A tyrosine stands out from a helix at this site, with arginines on either side and a patch of hydrophobic side chains farther along. The target is a bacterial four helix bundle protein, and the binder is a 77-residue helical minibinder.

Target sequence: MEFEKLDVYKLAENLGDEVWQLITEWRHFEKDTIGKQITRSADSIAANIAEGTGRGTYQDNKRFVRMARASLYETRHWLRRVYKRNLMTDEQVQRIKPIMEELAPRLNAYLNSIGKSNN

Starting binder: GDENIEAFFEELGSEEEIQLAIAMEARLESYLEAGQDDEARAYLANMTPYEVRVLEKHAPDYFDVLSPEEAEAVLSQ

Co-folded model of the target and the binder:
């Protein structure tokens, strides 16, 4: 399976890219603390989706997609902290918001599709 | 402003709701990875109505562990 063609992968990759653009404007202290945490969690979403497609069974694939979902939850946590610490402008939130709102239901739909006969 | 953005974060799920979802997934994955399917079914069958709503919202795939009859009983709480 070519994970690069998955809509859920593209959406997760876009989130990682937006988070990366967000932290490039931060001072060194914030990059080196909360920036490390949110970069890892946001990039792990797409990375786990991709790794799942290379697994040998449907159950292993599902496990990695669930890890991607957990990484999304962690990214939500860090985005709240970033916003409360005044490290995001309202404009930056508006760019990230639609990606975040679409990603969770898209991940769950993808997860539910694994191993079903409607491939 | 800030009220609209705070509403966005609340709609994604409260921090408490998300932590509960994470904990429920961790327990269910532990059972399933160990081949303890009956324990996973029992866990799902004994959830409170609030836990059922949280799992249904965040990780509804776990209800596939149950038979259709069991899932209907749990989800109809």
């Amino acid at each position: 399976m070519e994970f690069e063609k998955l809509d859920v992968y593209k959406l997760a990759e876009n989130l990682g890219d937006e988070v990366w653009q967000l932290i490039t404007e931060w001072r060194h202290f914030e990059k080196d603390t909360i920036g490390k945490q949110i970069t890892r969690s946001a990039d792990s979403i797409a990375a786990n989706i991709a790794e799942g497609t290379g697994r040998g069974t449907y159950q292993d694939n599902k496990r990695f997609v669930r890890m991607a979902r957990a990484s999304l939850y962690e990214t939500r946590h860090w985005l709240r902290r970033v916003y409360k610490r005044n490290l995001m402008t309202d404009e930056q939130v508006q760019r990230i918001k639609p990606i975040m709102e679409e990603l969770a239901p898209r991940l769950n739909a993808y997860l539910n599709s694994i191993g079903k006969s409607n491939n | 402003g800030d009220e609209n953005i705070e509403a966005f974060f609340e709609e994604l799920g409260s921090e408490e709701e998300i932590q509960l979802a994470i904990a429920m997934e961790a327990r269910l994955e532990s059972y399933l990875e160990a081949g303890q399917d009956d324990e996973a079914r029992a866990y799902l069958a004994n959830m409170t109505p609030y836990e059922v709503r949280v799992l249904e919202k965040h990780a509804p795939d776990y209800f596939d562990v149950l038979s259709p009859e069991e899932a209907e009983a749990v989800l109809s709480q």

Every structure and every effect on binding here is a model's prediction, not a measurement. Each step makes one or two swaps in the binder and is compared with the reference, the best design up to that point.

## Step 1: F9D/A59S

What happens with F9D in the binder's first helix and A59S in a loop?

Result: The variant ranks lower, so the start remains the reference. Binder Phe9 lies against target Leu79, Arg80 and Tyr83, while Ala59 only grazes the target. Losing the ring is the likelier cause, though the swaps are not separated and the model cannot place this variant reliably.

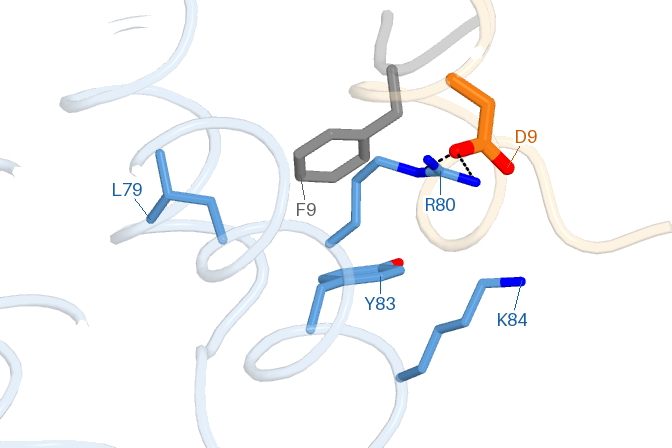
F9D, with the old side chain in gray, the new one in orange, and target Leu79, Arg80, Tyr83 and Lys84 in blue. Only one of the repeated predictions is pictured each time, with dashes for its possible hydrogen bonds; a bond that most other predictions lack is treated as absent in the text.

## Step 2: Y62I

How does Y62I, in the binder's fifth helix, fare?

Result: The predicted effect is negative, and the swap is dropped. Binder Tyr62 rests against target Arg66 and hydrogen-bonds to it. Isoleucine has neither a flat ring nor a hydroxyl to offer arginine, which may explain the loss, although the new contacts are too uncertain to read.

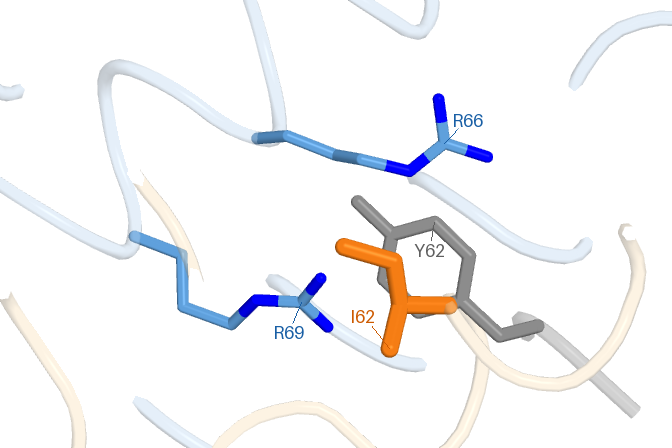
Y62I beside target Arg66 and Arg69.

## Step 3: F9W/I22L

What comes of pairing F9W with I22L in the binder's second helix?

Result: This design ranks higher and becomes the reference. Binder Trp9 keeps phenylalanine's contacts, including a backbone hydrogen bond to target Arg80. Binder Leu22 reaches target Ala70 as well as Tyr73, where isoleucine meets only Tyr73. Either the broader ring or leucine's different branching could improve the fit.

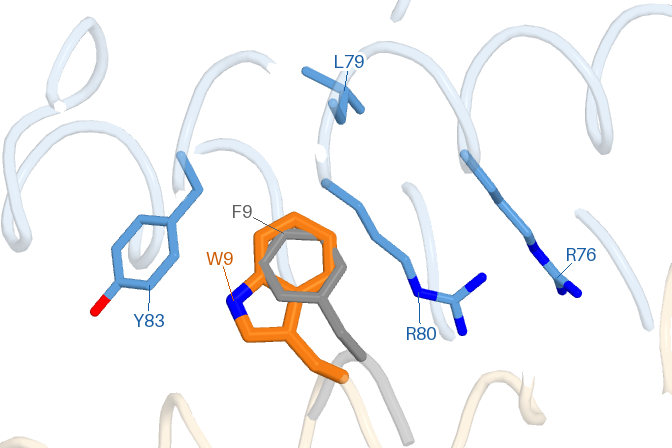
F9W with target Arg76, Leu79, Arg80 and Tyr83.

## Step 4: S14Y/H58V

What do S14Y in a binder loop and H58V in its fourth helix do?

Result: The variant is far less likely to bind, by the model, and is set aside. Binder His58 leans on target Tyr73 and makes a backbone hydrogen bond to it, whereas Ser14 just brushes target Arg80. Short, branched valine may fit poorly at 58, but with no dependable placement, the loop swap cannot be excluded.

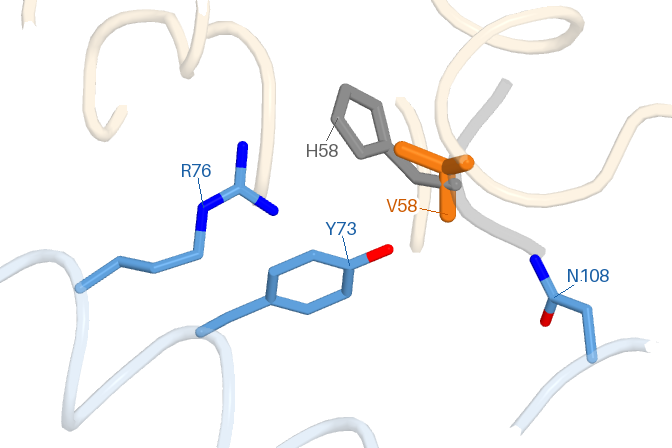
H58V near target Tyr73, Arg76 and Asn108.

## Step 5: W9F/E11S

What if the binder's first helix takes both W9F and E11S?

Result: The ranking hardly moves, and the reference stays. Binder Phe9 touches the same residues as Trp9. Ser11 removes a negative charge near target Glu101 but makes no lasting contact. Unless the swaps offset each other, either ring serves at 9, and removing the charge alone offers little.

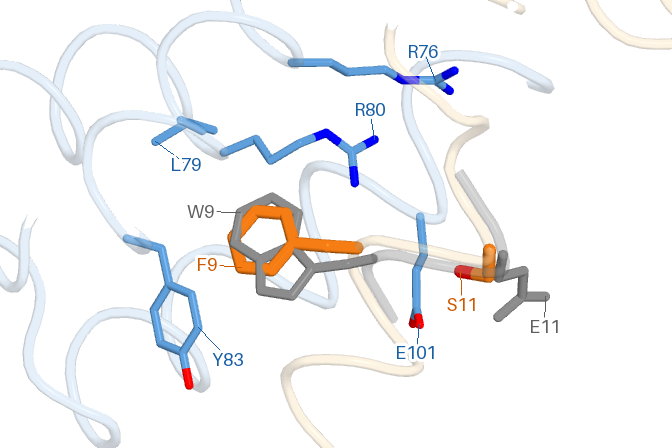
W9F/E11S with target Leu79, Arg80, Tyr83 and Glu101.

## Step 6: A21I/E29S

How does the binder respond to A21I/E29S in its second helix?

Result: It is predicted to bind much more tightly, and both swaps carry forward. Binder Ile21 reaches target Tyr73, where alanine has no steady contact, while Ser29 gives up a salt bridge to target Arg66. Elsewhere, binder Glu15 pairs with target Arg81, and binder Glu33 settles against target Arg63. Covering more of the tyrosine is a plausible benefit, though neither swap is tested alone.

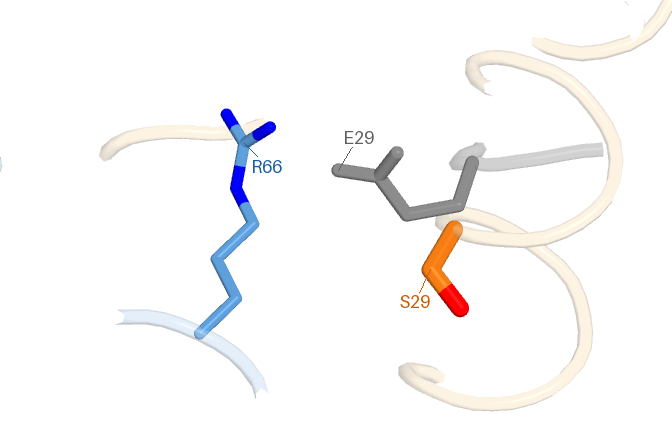
E29S beside target Arg66.

## Step 7: W9L/E15W

What follows from W9L together with E15W in the binder's second helix?

Result: The pair ranks far lower and is discarded. Binder Leu9 keeps target Tyr83 and the backbone bond to Arg80, but no longer nestles against Leu79 or Arg80. Binder Trp15 trades a salt bridge with target Arg81 for contact with His77, and nearby contacts shift. Both the smaller side chain at 9 and the lost charge may contribute.

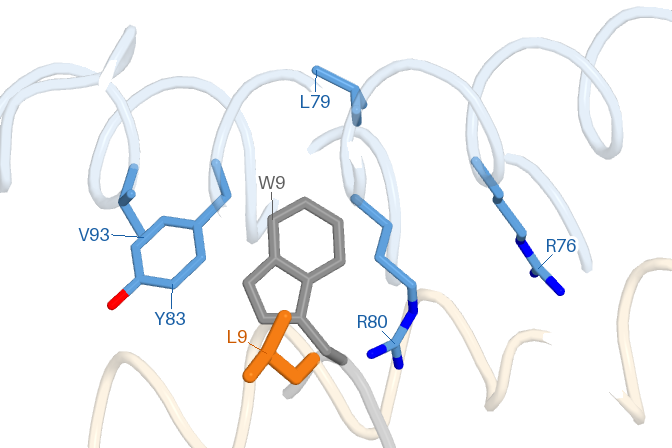
W9L among target Leu79, Arg80, Tyr83 and Val93.

## Step 8: I21L/L32E

Where does I21L/L32E, in the binder's second helix, land?

Result: Predicted binding is weaker, so the reference holds. Binder Leu21 still meets target Tyr73, and binder Glu32 adds a salt bridge to target Arg66. These contacts do not explain the decline.

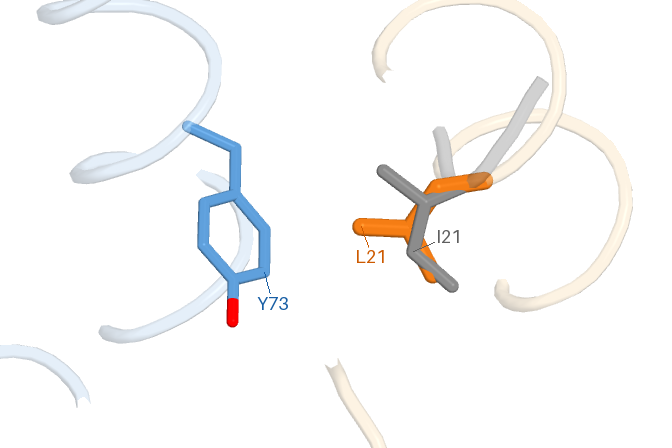
I21L beside target Tyr73.

## Step 9: F8W/L22W

What is the effect of two tryptophans, F8W/L22W?

Result: The predicted effect is about neutral, and neither is kept. Binder Trp8 retains target Val93, Lys97, Met100 and Glu101, adding a hydrogen bond to the last. Binder Trp22 stays on target Tyr73 but exchanges Ala70 for Glu74 and His77, while binder Glu15 loses its bridge to target Arg81. Gains and losses may cancel.

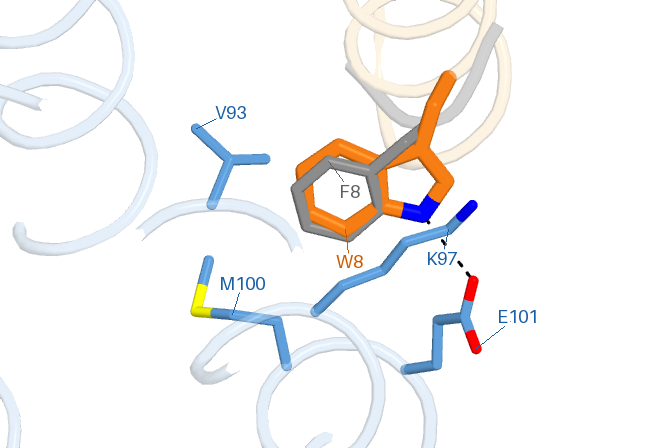
F8W with target Val93, Lys97, Met100 and Glu101.

## Step 10: L22Y

What does L22Y do on its own?

Result: The design ranks far lower, and leucine stays. Binder Leu22 sits against target Ala70 and Tyr73, whereas Tyr22 merely skims Ala70 and Glu74. Size alone is an unlikely reason, since tryptophan is tolerated in step 9. Tyrosine's shape or polar hydroxyl may keep it from seating here.

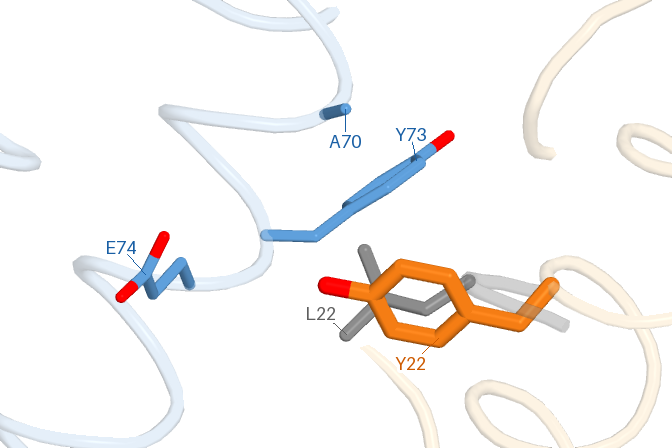
L22Y near target Ala70, Tyr73 and Glu74.

## Step 11: E11V

How does E11V, in the binder's first helix, compare?

Result: The predicted effect is positive, making this the new reference. Binder Glu11 holds a like charge near target Glu101, while Val11 fits against Lys97, Met100 and Glu101. Binder Phe8 shifts from target Met100 and Glu101 toward Tyr83 and Met88. Since serine brings no evident gain in step 5, the added nonpolar contact probably matters beyond removing the charge.

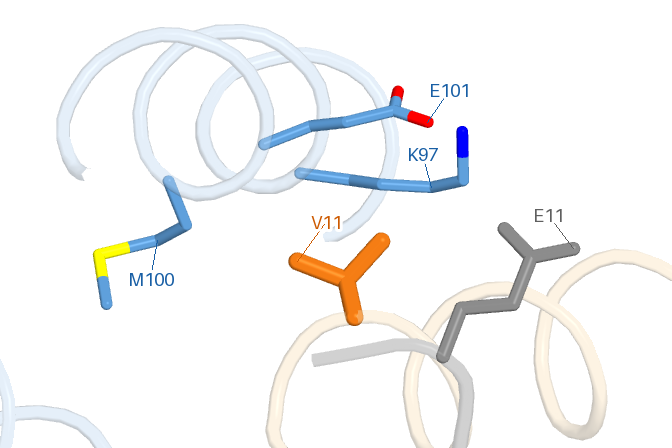
E11V with target Lys97, Met100 and Glu101, the old binder laid onto the new pose.

## Step 12: E33Y/D61Q

What happens when E33Y/D61Q replaces two of the binder's acids?

Result: The model rates binding as far less likely, and both acids stay. Binder Asp61 forms salt bridges with target Arg66 and Arg69 and touches Leu111, while binder Glu33 lies along target Arg63. Removing negative charge opposite these arginines is probably costly, but the variant has no trustworthy pose and neither swap is isolated.

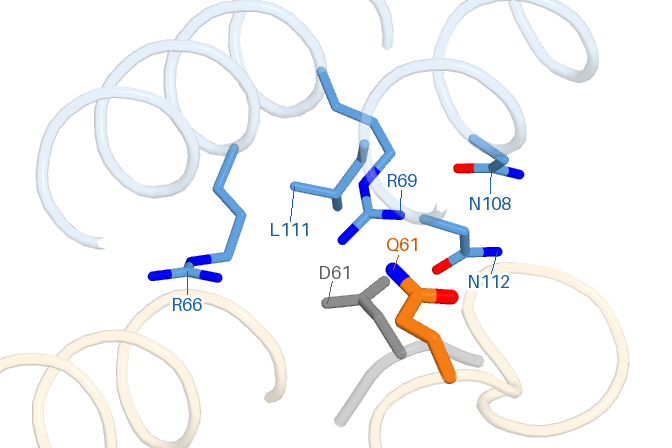
D61Q among target Arg66, Arg69, Asn108 and Leu111.

## Step 13: L22H/E33Q

And what of L22H/E33Q, both in the binder's second helix?

Result: The predicted effect is strongly negative, leaving the reference unchanged. Binder His22 loses leucine's hold on target Ala70 and Tyr73, whereas Gln33 still touches target Arg63. Binder Glu15 also loses its bonds to target His77 and Arg80. The contacts point toward the polar ring at 22, though the lost charge at 33 may count too.

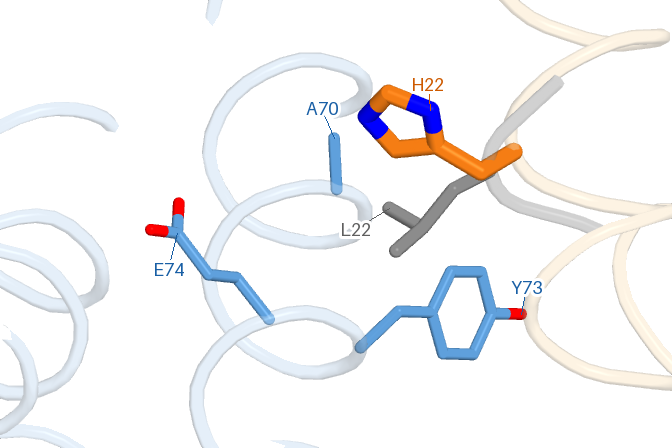
L22H near target Ala70, Tyr73 and Glu74.

## Step 14: F8V

What does F8V change in the binder's first helix?

Result: The variant is predicted to bind more weakly and is dropped. Binder Phe8 now nests among target Leu79, Tyr83, Met88, Val93, Ile96 and Lys97, of which valine reaches only Tyr83. Binder Trp9 picks up target Leu79 and Met88, apparently without making up for the missing ring.

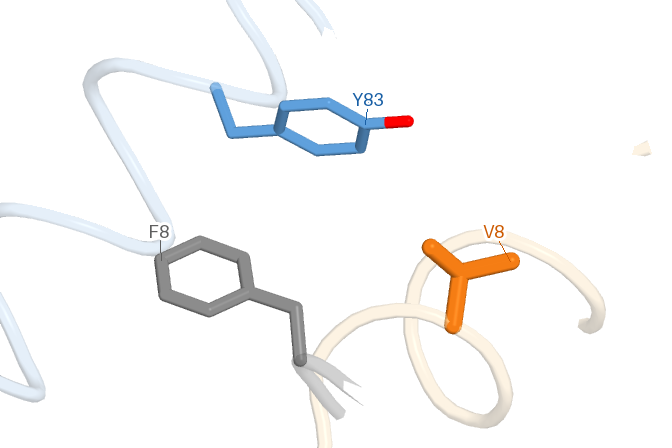
F8V beside target Tyr83, the old binder laid onto the new pose.

## Step 15: E25M/H58M

How do two methionines, E25M/H58M, fare?

Result: The design is more likely to bind, by the model, and takes over as the reference. Binder Met25 replaces a salt bridge to target Arg69 with contact across Arg69, Ala70 and Tyr73. Binder Met58 preserves histidine's contact with Tyr73 and its backbone hydrogen bonds to target Tyr73 and Asn108. Flexible nonpolar chains may mould well around the tyrosine, though the credit belongs to the pair.

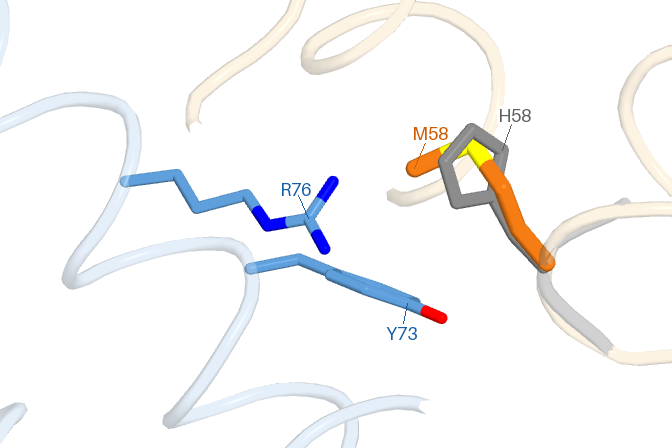
H58M with target Tyr73 and Arg76.

## Step 16: I18K

What comes of I18K in the binder's second helix?

Result: Much weaker binding is predicted, so isoleucine remains. Binder Ile18 rests on target Arg76 and His77. Lysine hydrogen-bonds to His77 but leaves Arg76, and binder Glu15 loses its salt bridge to target Arg80. A positive charge probably sits badly among these arginines.

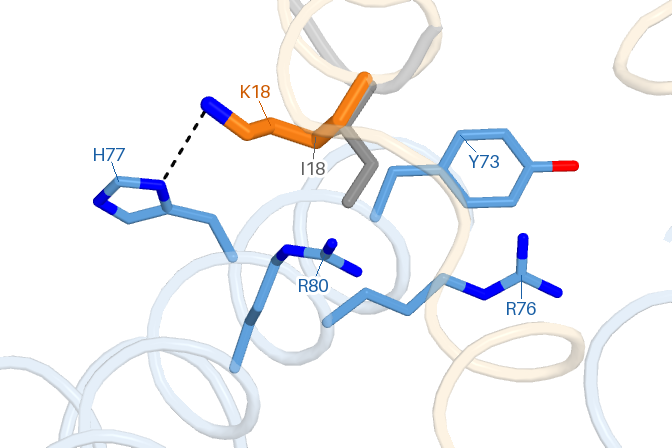
I18K among target Tyr73, Arg76, His77 and Arg80.

## Step 17: I5A/W9F

What if I5A/W9F trims two side chains in the binder's first helix?

Result: The variant ranks about level with the reference and is not adopted. Binder Ala5 still touches target Tyr83, and binder Phe9 keeps target Arg80, Tyr83 and Lys84. Binder Val11 and Leu12 gain contacts nearby. The extra bulk at 5 and 9 appears dispensable.

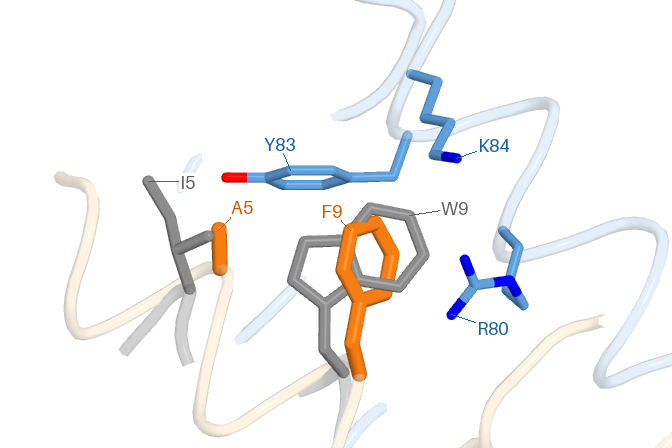
I5A/W9F with target Arg80, Tyr83 and Lys84.

## What does this target want from a binder?

The best design comes from step 15 and carries F9W/E11V/A21I/I22L/E25M/E29S/H58M. It ranks far higher than the start, and its interface is predicted with confidence.

Final binder: GDENIEAFWEVLGSEEEIQLILAMMARLSSYLEAGQDDEARAYLANMTPYEVRVLEKMAPDYFDVLSPEEAEAVLSQ

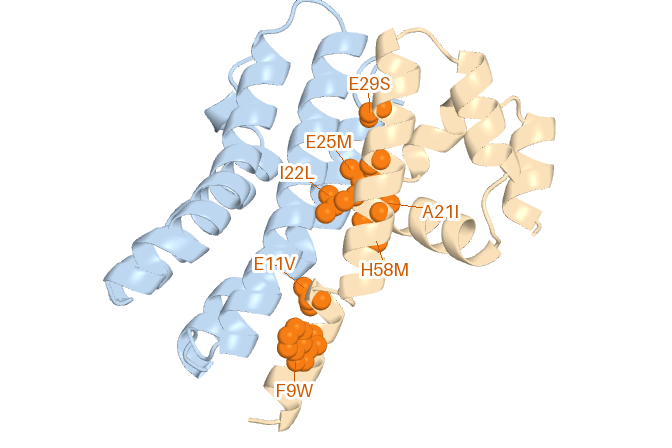
The final complex, with the target in pale blue, the binder in pale orange, and side chains that differ from the start as orange spheres.

The predictions favor a nonpolar collar around target Tyr73, formed by binder Ile21, Leu22, Met25 and Met58, with Ile18 alongside on target Arg76 and His77. Near target Tyr83, they favor aromatic rings at binder positions 8 and 9, where phenylalanine and tryptophan both appear acceptable. At binder position 11, a small hydrophobic side chain suits target Met100 and its neighbours.

Opposite the target's arginines, the higher-ranked designs keep binder Tyr62 and the acids Glu15, Glu33 and Asp61, though the acids are only tested in paired swaps. Not every salt bridge seems needed, since those at binder positions 25 and 29 disappear in improved designs.

In the binder, the predictions argue against lysine at 18, tyrosine at 22, valine at 8 and isoleucine at 62. With less certainty, because the swaps come in pairs, they also disfavor aspartate or leucine at 9, histidine at 22 and valine at 58.